The target is a DUF1993 domain-containing protein from Myxococcia: MSSNLYDATVPIFTKHLTGANKWLDKAAAFAEAKKFDVQVLMDARLAPDQYHFIKQIQGACDQAKYTVAKLTGKEPPSHPDNERTINEVRARLKTAVDYLGTFKREEFNGAEERACKHTWMPASLRGGDYLDHFCLPNFHFHMTTAYAILRHNGVDVGKNDYIVELPFPKT

The starting binder is a nanobody (VHH): QVQLQESGGGLVQAGGSLRLSCAASGNIYTIAFMGWYRQAPGKEREFVAGILYEELFYADSVKGRFTISRDNAKNTVYLQMNSLKPEDTAVYYCAAYSFQYDELYWGQGTQVTVSS

Predicted complex (target, then binder):
Amino acid sequence: MSSNLYDATVPIFTKHLTGANKWLDKAAAFAEAKKFDVQVLMDARLAPDQYHFIKQIQGACDQAKYTVAKLTGKEPPSHPDNERTINEVRARLKTAVDYLGTFKREEFNGAEERACKHTWMPASLRGGDYLDHFCLPNFHFHMTTAYAILRHNGVDVGKNDYIVELPFPKT
Amino acid sequence: QVQLQESGGGLVQAGGSLRLSCAASGNIYTIAFMGWYRQAPGKEREFVAGILYEELFYADSVKGRFTISRDNAKNTVYLQMNSLKPEDTAVYYCAAYSFQYDELYWGQGTQVTVSS
């Protein structure tokens, strides 16, 4: 029934970013069990030309931040990419979730048709197209890549750690 | 991790032509957008022309006078500027955006001055 872009962004980004904290718990436990420093996983990458785990999380957090700010016509806060450790990654996730929590549903009224633009874009996109064609693909690219770095290295994460909730109708 | 080097600026008389070049180096295979922006004194930087994948874009003020092109073998984007006007006077910046790295890269800028 709802067509408000709040429903497609704030709760969805929040649940995925919160879920990544549980991936970090599994990564820490795996490193402990295997007798190596979890920092190796924080610095790991799937390929030489892709960002490492920490930067993938930073990218996902930034995408969630810019999405809700642009759709509501707000200037996003600055979140410097200076995390180096697993605990700093946890803090970055919390910062992003806390920011998402500052938004109210009514702030997204009219967001579907709002002109959204990043500096590099040659033209604005309407908010609905901005969300569907850029924001969601880019967010999940970063999240899935972060997940895959952990999975590829043997951390016990699977689809149940990614698809964490389904909004079945309440009866 | 992407460096951009502009060239081709200079002084030209109104009605004349210039060709700007922007050579990209580094992790260039991840670049989805390359284009040109300009900034005149006391004004905000404005979009001039760009290539996103294979689609070309032009600001209304330059349509029909400027042509953007790309040489993929040299990783270079060109801006052919014809029928130049004094109002085209600005510092022209090359820009490139990488989806892979979520990064917007800028060149150092090149001055274009169009005299009467």

The site combines helix residues of the target (Phe134, Asn138, Phe141, His142) with two loop segments, one carrying Asp49, Gln50 and Tyr51, the other Thr119, Trp120 and Pro122. The nanobody meets it with CDR3, parts of CDR1 and CDR2, and the framework residues Tyr37 and Phe47. Numbering is sequential along each chain rather than by an antibody scheme.

All structures and effects described here are predictions from a model, and none has been checked by experiment. Each variant is made from the best design so far, its parent, and is compared with it.

The first replacement is D102P, in CDR3, where the binder's Asp102 hydrogen-bonds to the target's His142. It is predicted to destabilize the complex severely, and no reliable binding mode emerges. Proline cannot supply that side-chain bond and also restricts the backbone, so either effect may be responsible.

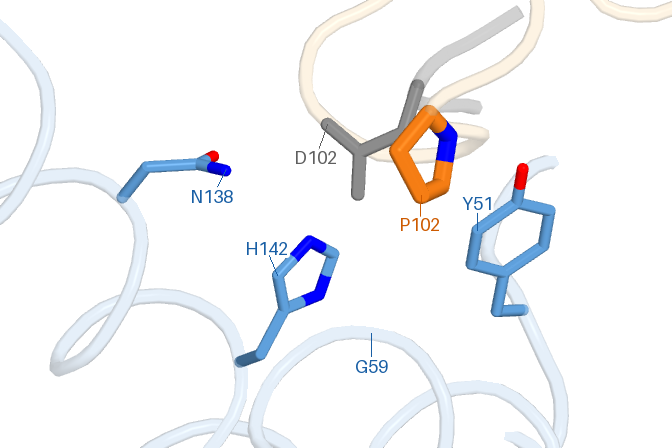
D102P near the target's Tyr51, Gly59, Asn138 and His142, with the old side chain gray, the new one orange and target residues blue. Throughout, dashed lines are the polar contacts of just the one model drawn; a bond that most other predictions lack is treated as absent in the text.

The next variant combines F57R in CDR2 with Y97H in CDR3. In the parent, Phe57 rests on the target's Pro122 and Tyr97 on its Trp120. Predicted affinity falls sharply, and the binder's placement becomes uncertain. Both replacements put a more polar group against a nonpolar ring, a plausible cost that cannot be apportioned between them.

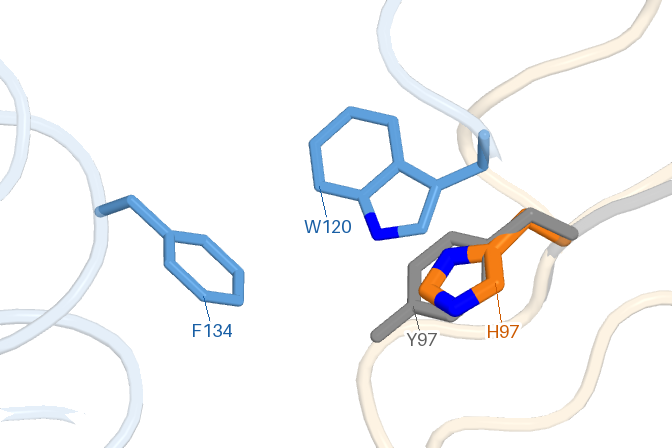
Y97H with the target's Trp120 and Phe134.

F33S and Q100R are made together. Phe33, in CDR1, lies against the target's Trp120 and Pro122, while Gln100, in CDR3, hydrogen-bonds to the backbone of its Asp49. The pair is predicted to destabilize the complex greatly, leaving no dependable pose. Serine gives up most of the ring's packing surface, and arginine may be too long for the space beside the loop.

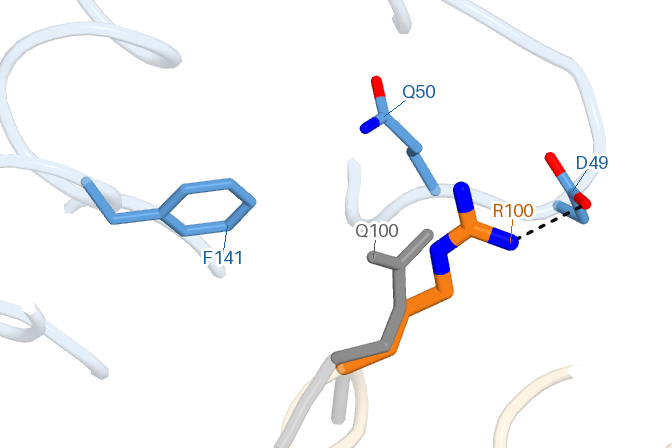
Q100R with the target's Asp49, Gln50 and Phe141.

Q100L changes only the glutamine that bonds to the backbone of target Asp49. Predicted affinity again drops steeply, and the model finds no convincing arrangement. Leucine is similar in size to glutamine but has no polar tip, which suggests that this position needs to form hydrogen bonds.

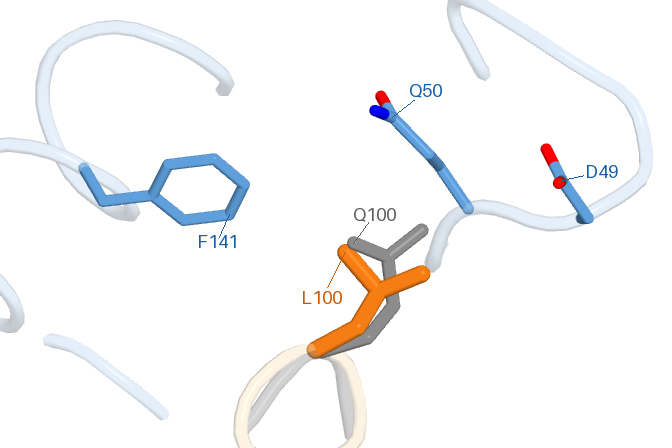
Q100L with the target's Asp49, Gln50 and Phe141.

Two CDR3 replacements follow, D102Q and L104P. Asp102 is the partner of the target's His142, and Leu104 sits against its Thr119 and Trp120. A large loss of affinity is predicted, with no well-defined complex. Removing the charge at 102 could weaken the bond to histidine, while proline at 104 could both reduce packing and distort the loop.

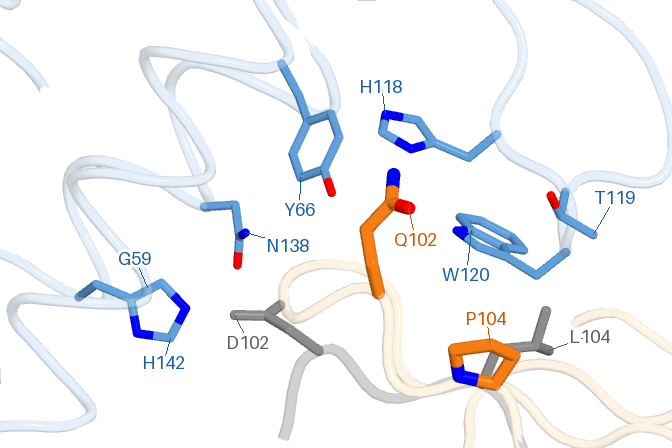
D102Q and L104P, superimposed on the parent's pose, with target residues including Thr119, Trp120, Asn138 and His142.

Q100E exchanges the amide that bonds to the backbone of target Asp49 for a carboxylate. This is predicted to stabilize the complex, and the variant becomes the parent. In place of the old contact, Glu100 hydrogen-bonds to the target's Gln50 and packs against Gln50 and Phe141. Glutamate keeps the shape of glutamine and accepts hydrogen bonds well, which probably suits the amide of Gln50. The contrast with leucine points to polarity, more than size, as the requirement.

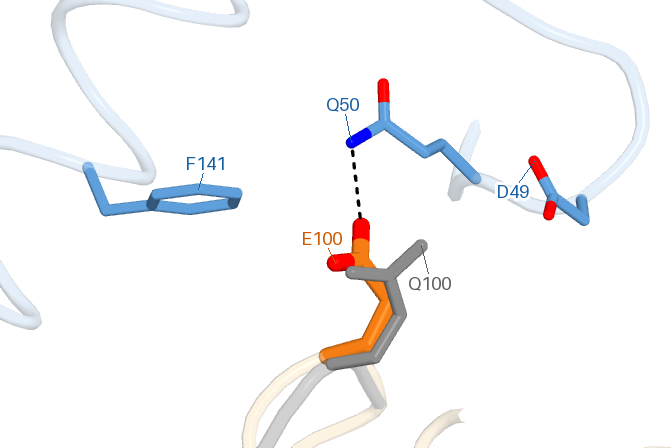
Q100E with the target's Asp49, Gln50 and Phe141.

A32V is then paired with D102E. Ala32, in CDR1, has no persistent contact with the target, whereas Asp102 in this parent bonds to both Asn138 and His142. Predicted affinity rises, and both replacements are carried forward. Val32 stays out of contact, while Glu102 keeps the hydrogen bonds and also packs against His142. Elsewhere, the binder's Leu52 gains contact with Pro122, Phe33 leaves Trp120, and Tyr37 loses its bond to the Trp120 backbone. The longer acid may reach the helix more comfortably, although a contribution from valine cannot be excluded.

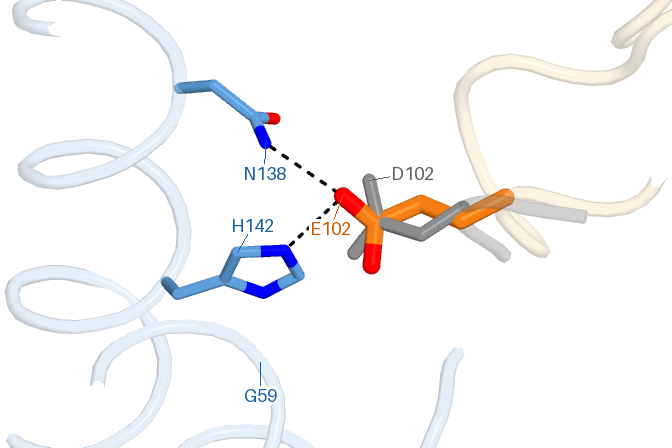
D102E with the target's Gly59, Asn138 and His142.

The next variant carries F33L and E103I. Phe33 now packs only against the target's Pro122, and Glu103, in CDR3, just grazes its Tyr51. Together the replacements are predicted to stabilize the complex, and they join the parent. Leu33 makes only glancing contact with Trp120, as Ile103 does with Tyr51. These sparse contacts do not explain the gain.

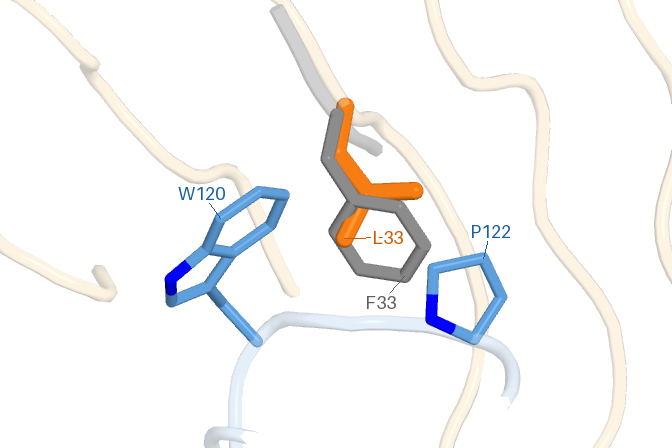
F33L with the target's Trp120 and Pro122.

I28V shortens a CDR1 side chain that has no lasting contact with the target. Predicted affinity is essentially unchanged, and the parent keeps Ile28. Valine is likewise out of contact, so the interface probably has little means of sensing the difference.

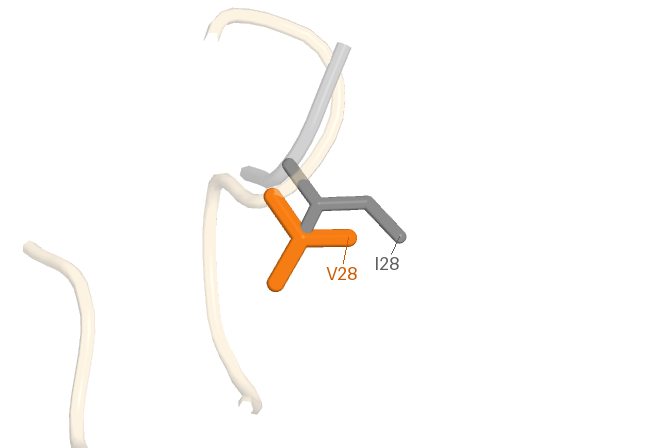
I28V, with no target residue near enough to be drawn.

L33F restores the original phenylalanine and is accompanied by Y97V. In the parent, Leu33 brushes the target's Trp120 and Tyr97 packs against it. The variant is predicted to destabilize the complex heavily, and its pose is unresolved. Since earlier parents accommodate Phe33, suspicion falls mainly on valine, which is probably too short to cover the indole ring, although it is not tested alone.

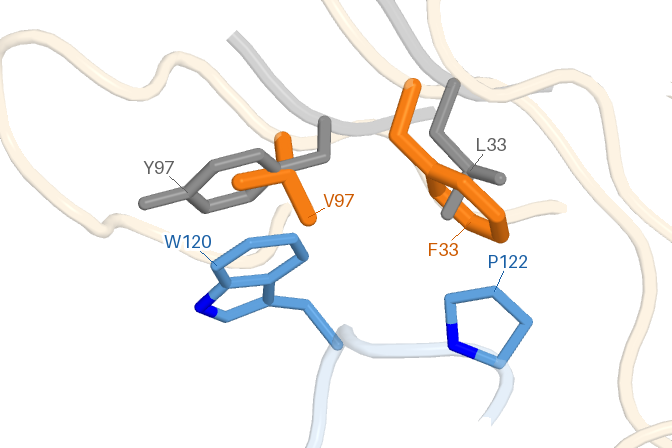
Y97V and L33F with the target's Trp120 and Pro122.

L52P and F99P place prolines in CDR2 and CDR3. Leu52 lies across the target's Trp120 and Pro122, and Phe99 contacts its Trp120 and Phe134. Predicted affinity falls a long way. Pro52 retains only Pro122, and Pro99 has no regular contact, although the binder's Tyr37 regains its bond to the Trp120 backbone. That bond apparently cannot offset the reduced cover of the tryptophan, and the prolines may also strain their loops.

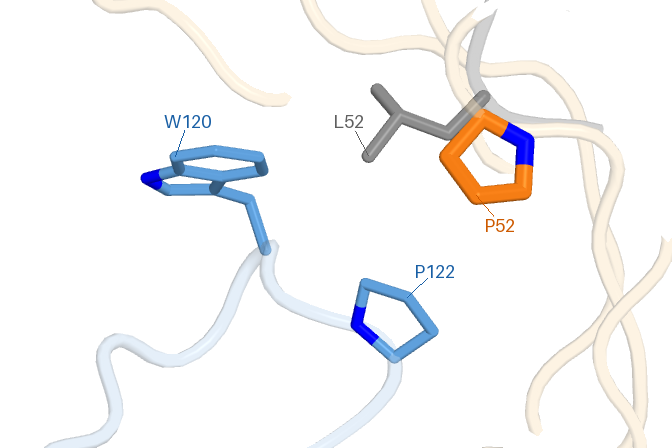
L52P with the target's Trp120 and Pro122.

E100F and Y101M alter adjacent CDR3 residues. Glu100 bonds to and packs against the target's Gln50. Tyr101 packs against Asp49 and Tyr51, hydrogen-bonds to the Asp49 backbone, and uses its own backbone to bond to Tyr51. The change is predicted to be strongly destabilizing. Phe100 lies against Asp49 and Gln50, and Met101 preserves the contacts with Tyr51, but both side-chain hydrogen bonds are gone. Nonpolar packing seems a poor substitute for them along this loop.

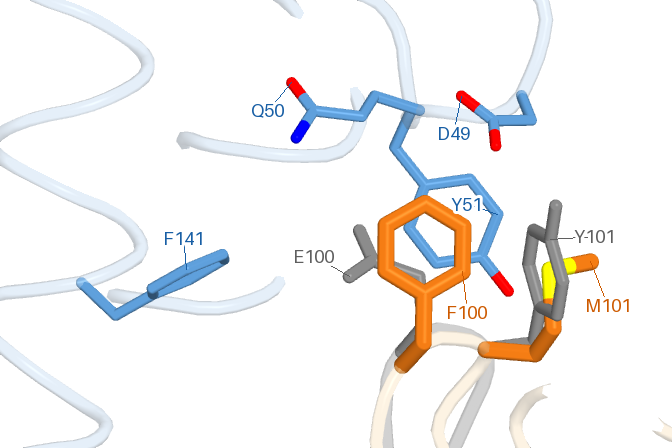
E100F and Y101M with the target's Asp49, Gln50, Tyr51 and Phe141.

Y97Q is combined with I103V. Tyr97 packs against the target's Trp120, while Ile103 only skims its Tyr51. Predicted affinity drops drastically, and the binder cannot be placed with confidence. Trimming a peripheral isoleucine is a modest change, so the loss of the aromatic ring at 97 is the likelier cause.

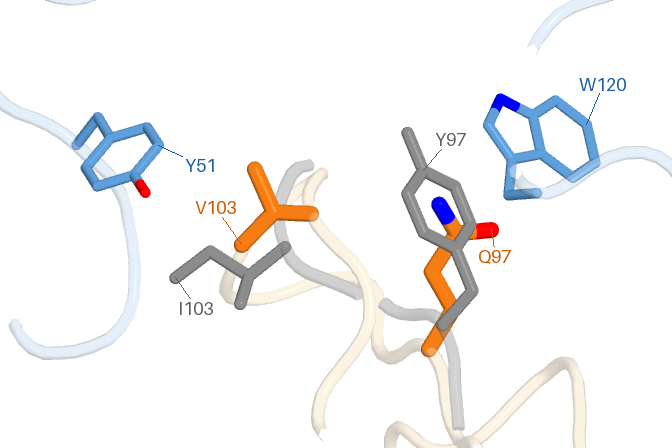
Y97Q and I103V, superimposed on the parent's pose, with the target's Tyr51 and Trp120.

L52G removes the side chain that spans the target's Trp120 and Pro122, while Y97W enlarges another neighbor of Trp120. The pair is predicted to destabilize the complex, though less severely than the other variants altered at 97. Trp97 still packs against Trp120, whereas Gly52 makes no sustained contact. A large aromatic ring at 97 may be enough to preserve the pose, with the cost arising from the gap at 52, but the two effects are not separated.

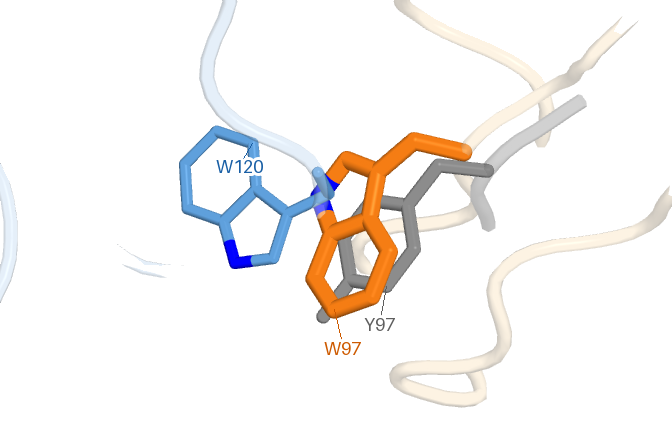
Y97W with the target's Trp120.

M34R and F99L are introduced together. Met34, in CDR1, has no stable contact with the target, and Phe99 packs against its Trp120 and Phe134. Predicted affinity rises, and both replacements are kept. Arg34 also stays out of contact, and Leu99 touches Phe134 only lightly. The contacts offer no explanation for the improvement, but they suggest that an aromatic ring at 99 is dispensable.

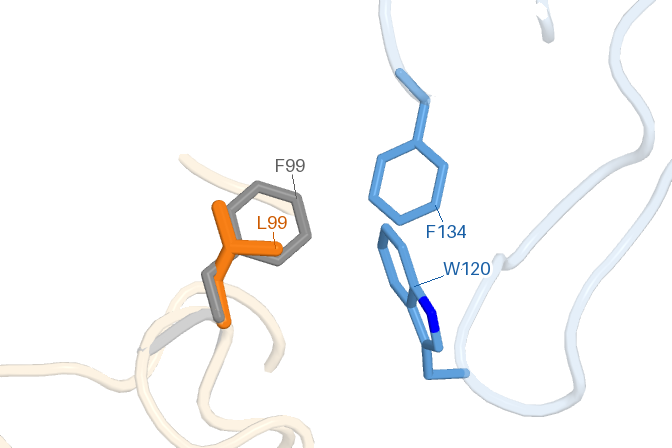
F99L with the target's Trp120 and Phe134.

This variant is the best design overall. It carries A32V, F33L, M34R, F99L, Q100E, D102E and E103I, has a confidently modelled interface, and is predicted to bind far more strongly than the starting nanobody.

Its sequence is: QVQLQESGGGLVQAGGSLRLSCAASGNIYTIVLRGWYRQAPGKEREFVAGILYEELFYADSVKGRFTISRDNAKNTVYLQMNSLKPEDTAVYYCAAYSLEYEILYWGQGTQVTVSS

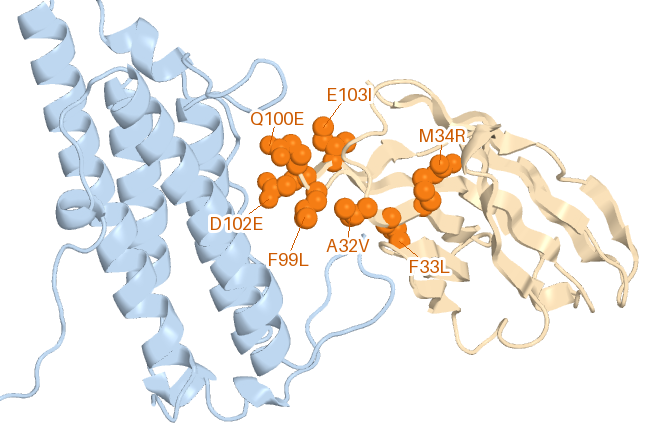
The final complex, with the target pale blue, the binder pale orange and the side chains that differ from the start shown as orange spheres.

For this target, the predictions favor nonpolar cover over the loop from Thr119 to Pro122. The binder's Tyr97, Leu52 and Leu104 pack around Trp120, while Phe47, Phe57 and Leu52 meet Pro122, and Tyr37 bonds to the Thr119 backbone. Position 97 appears to need a large aromatic ring, and position 52 a substantial hydrophobic side chain, although the evidence comes from paired replacements. Leucine serves at 33 and 99.

The rest of the site favors hydrogen-bonding groups: tyrosine at 101 against the target's Asp49 and Tyr51, and an acid at 102, glutamate in the best design, facing Asn138 and His142. Glutamate is also preferred at 100, even though its contacts are no longer persistent in the final model. The predictions argue against nonpolar residues at 100, smaller side chains at 97, and prolines at the contact positions tried in CDR2 and CDR3.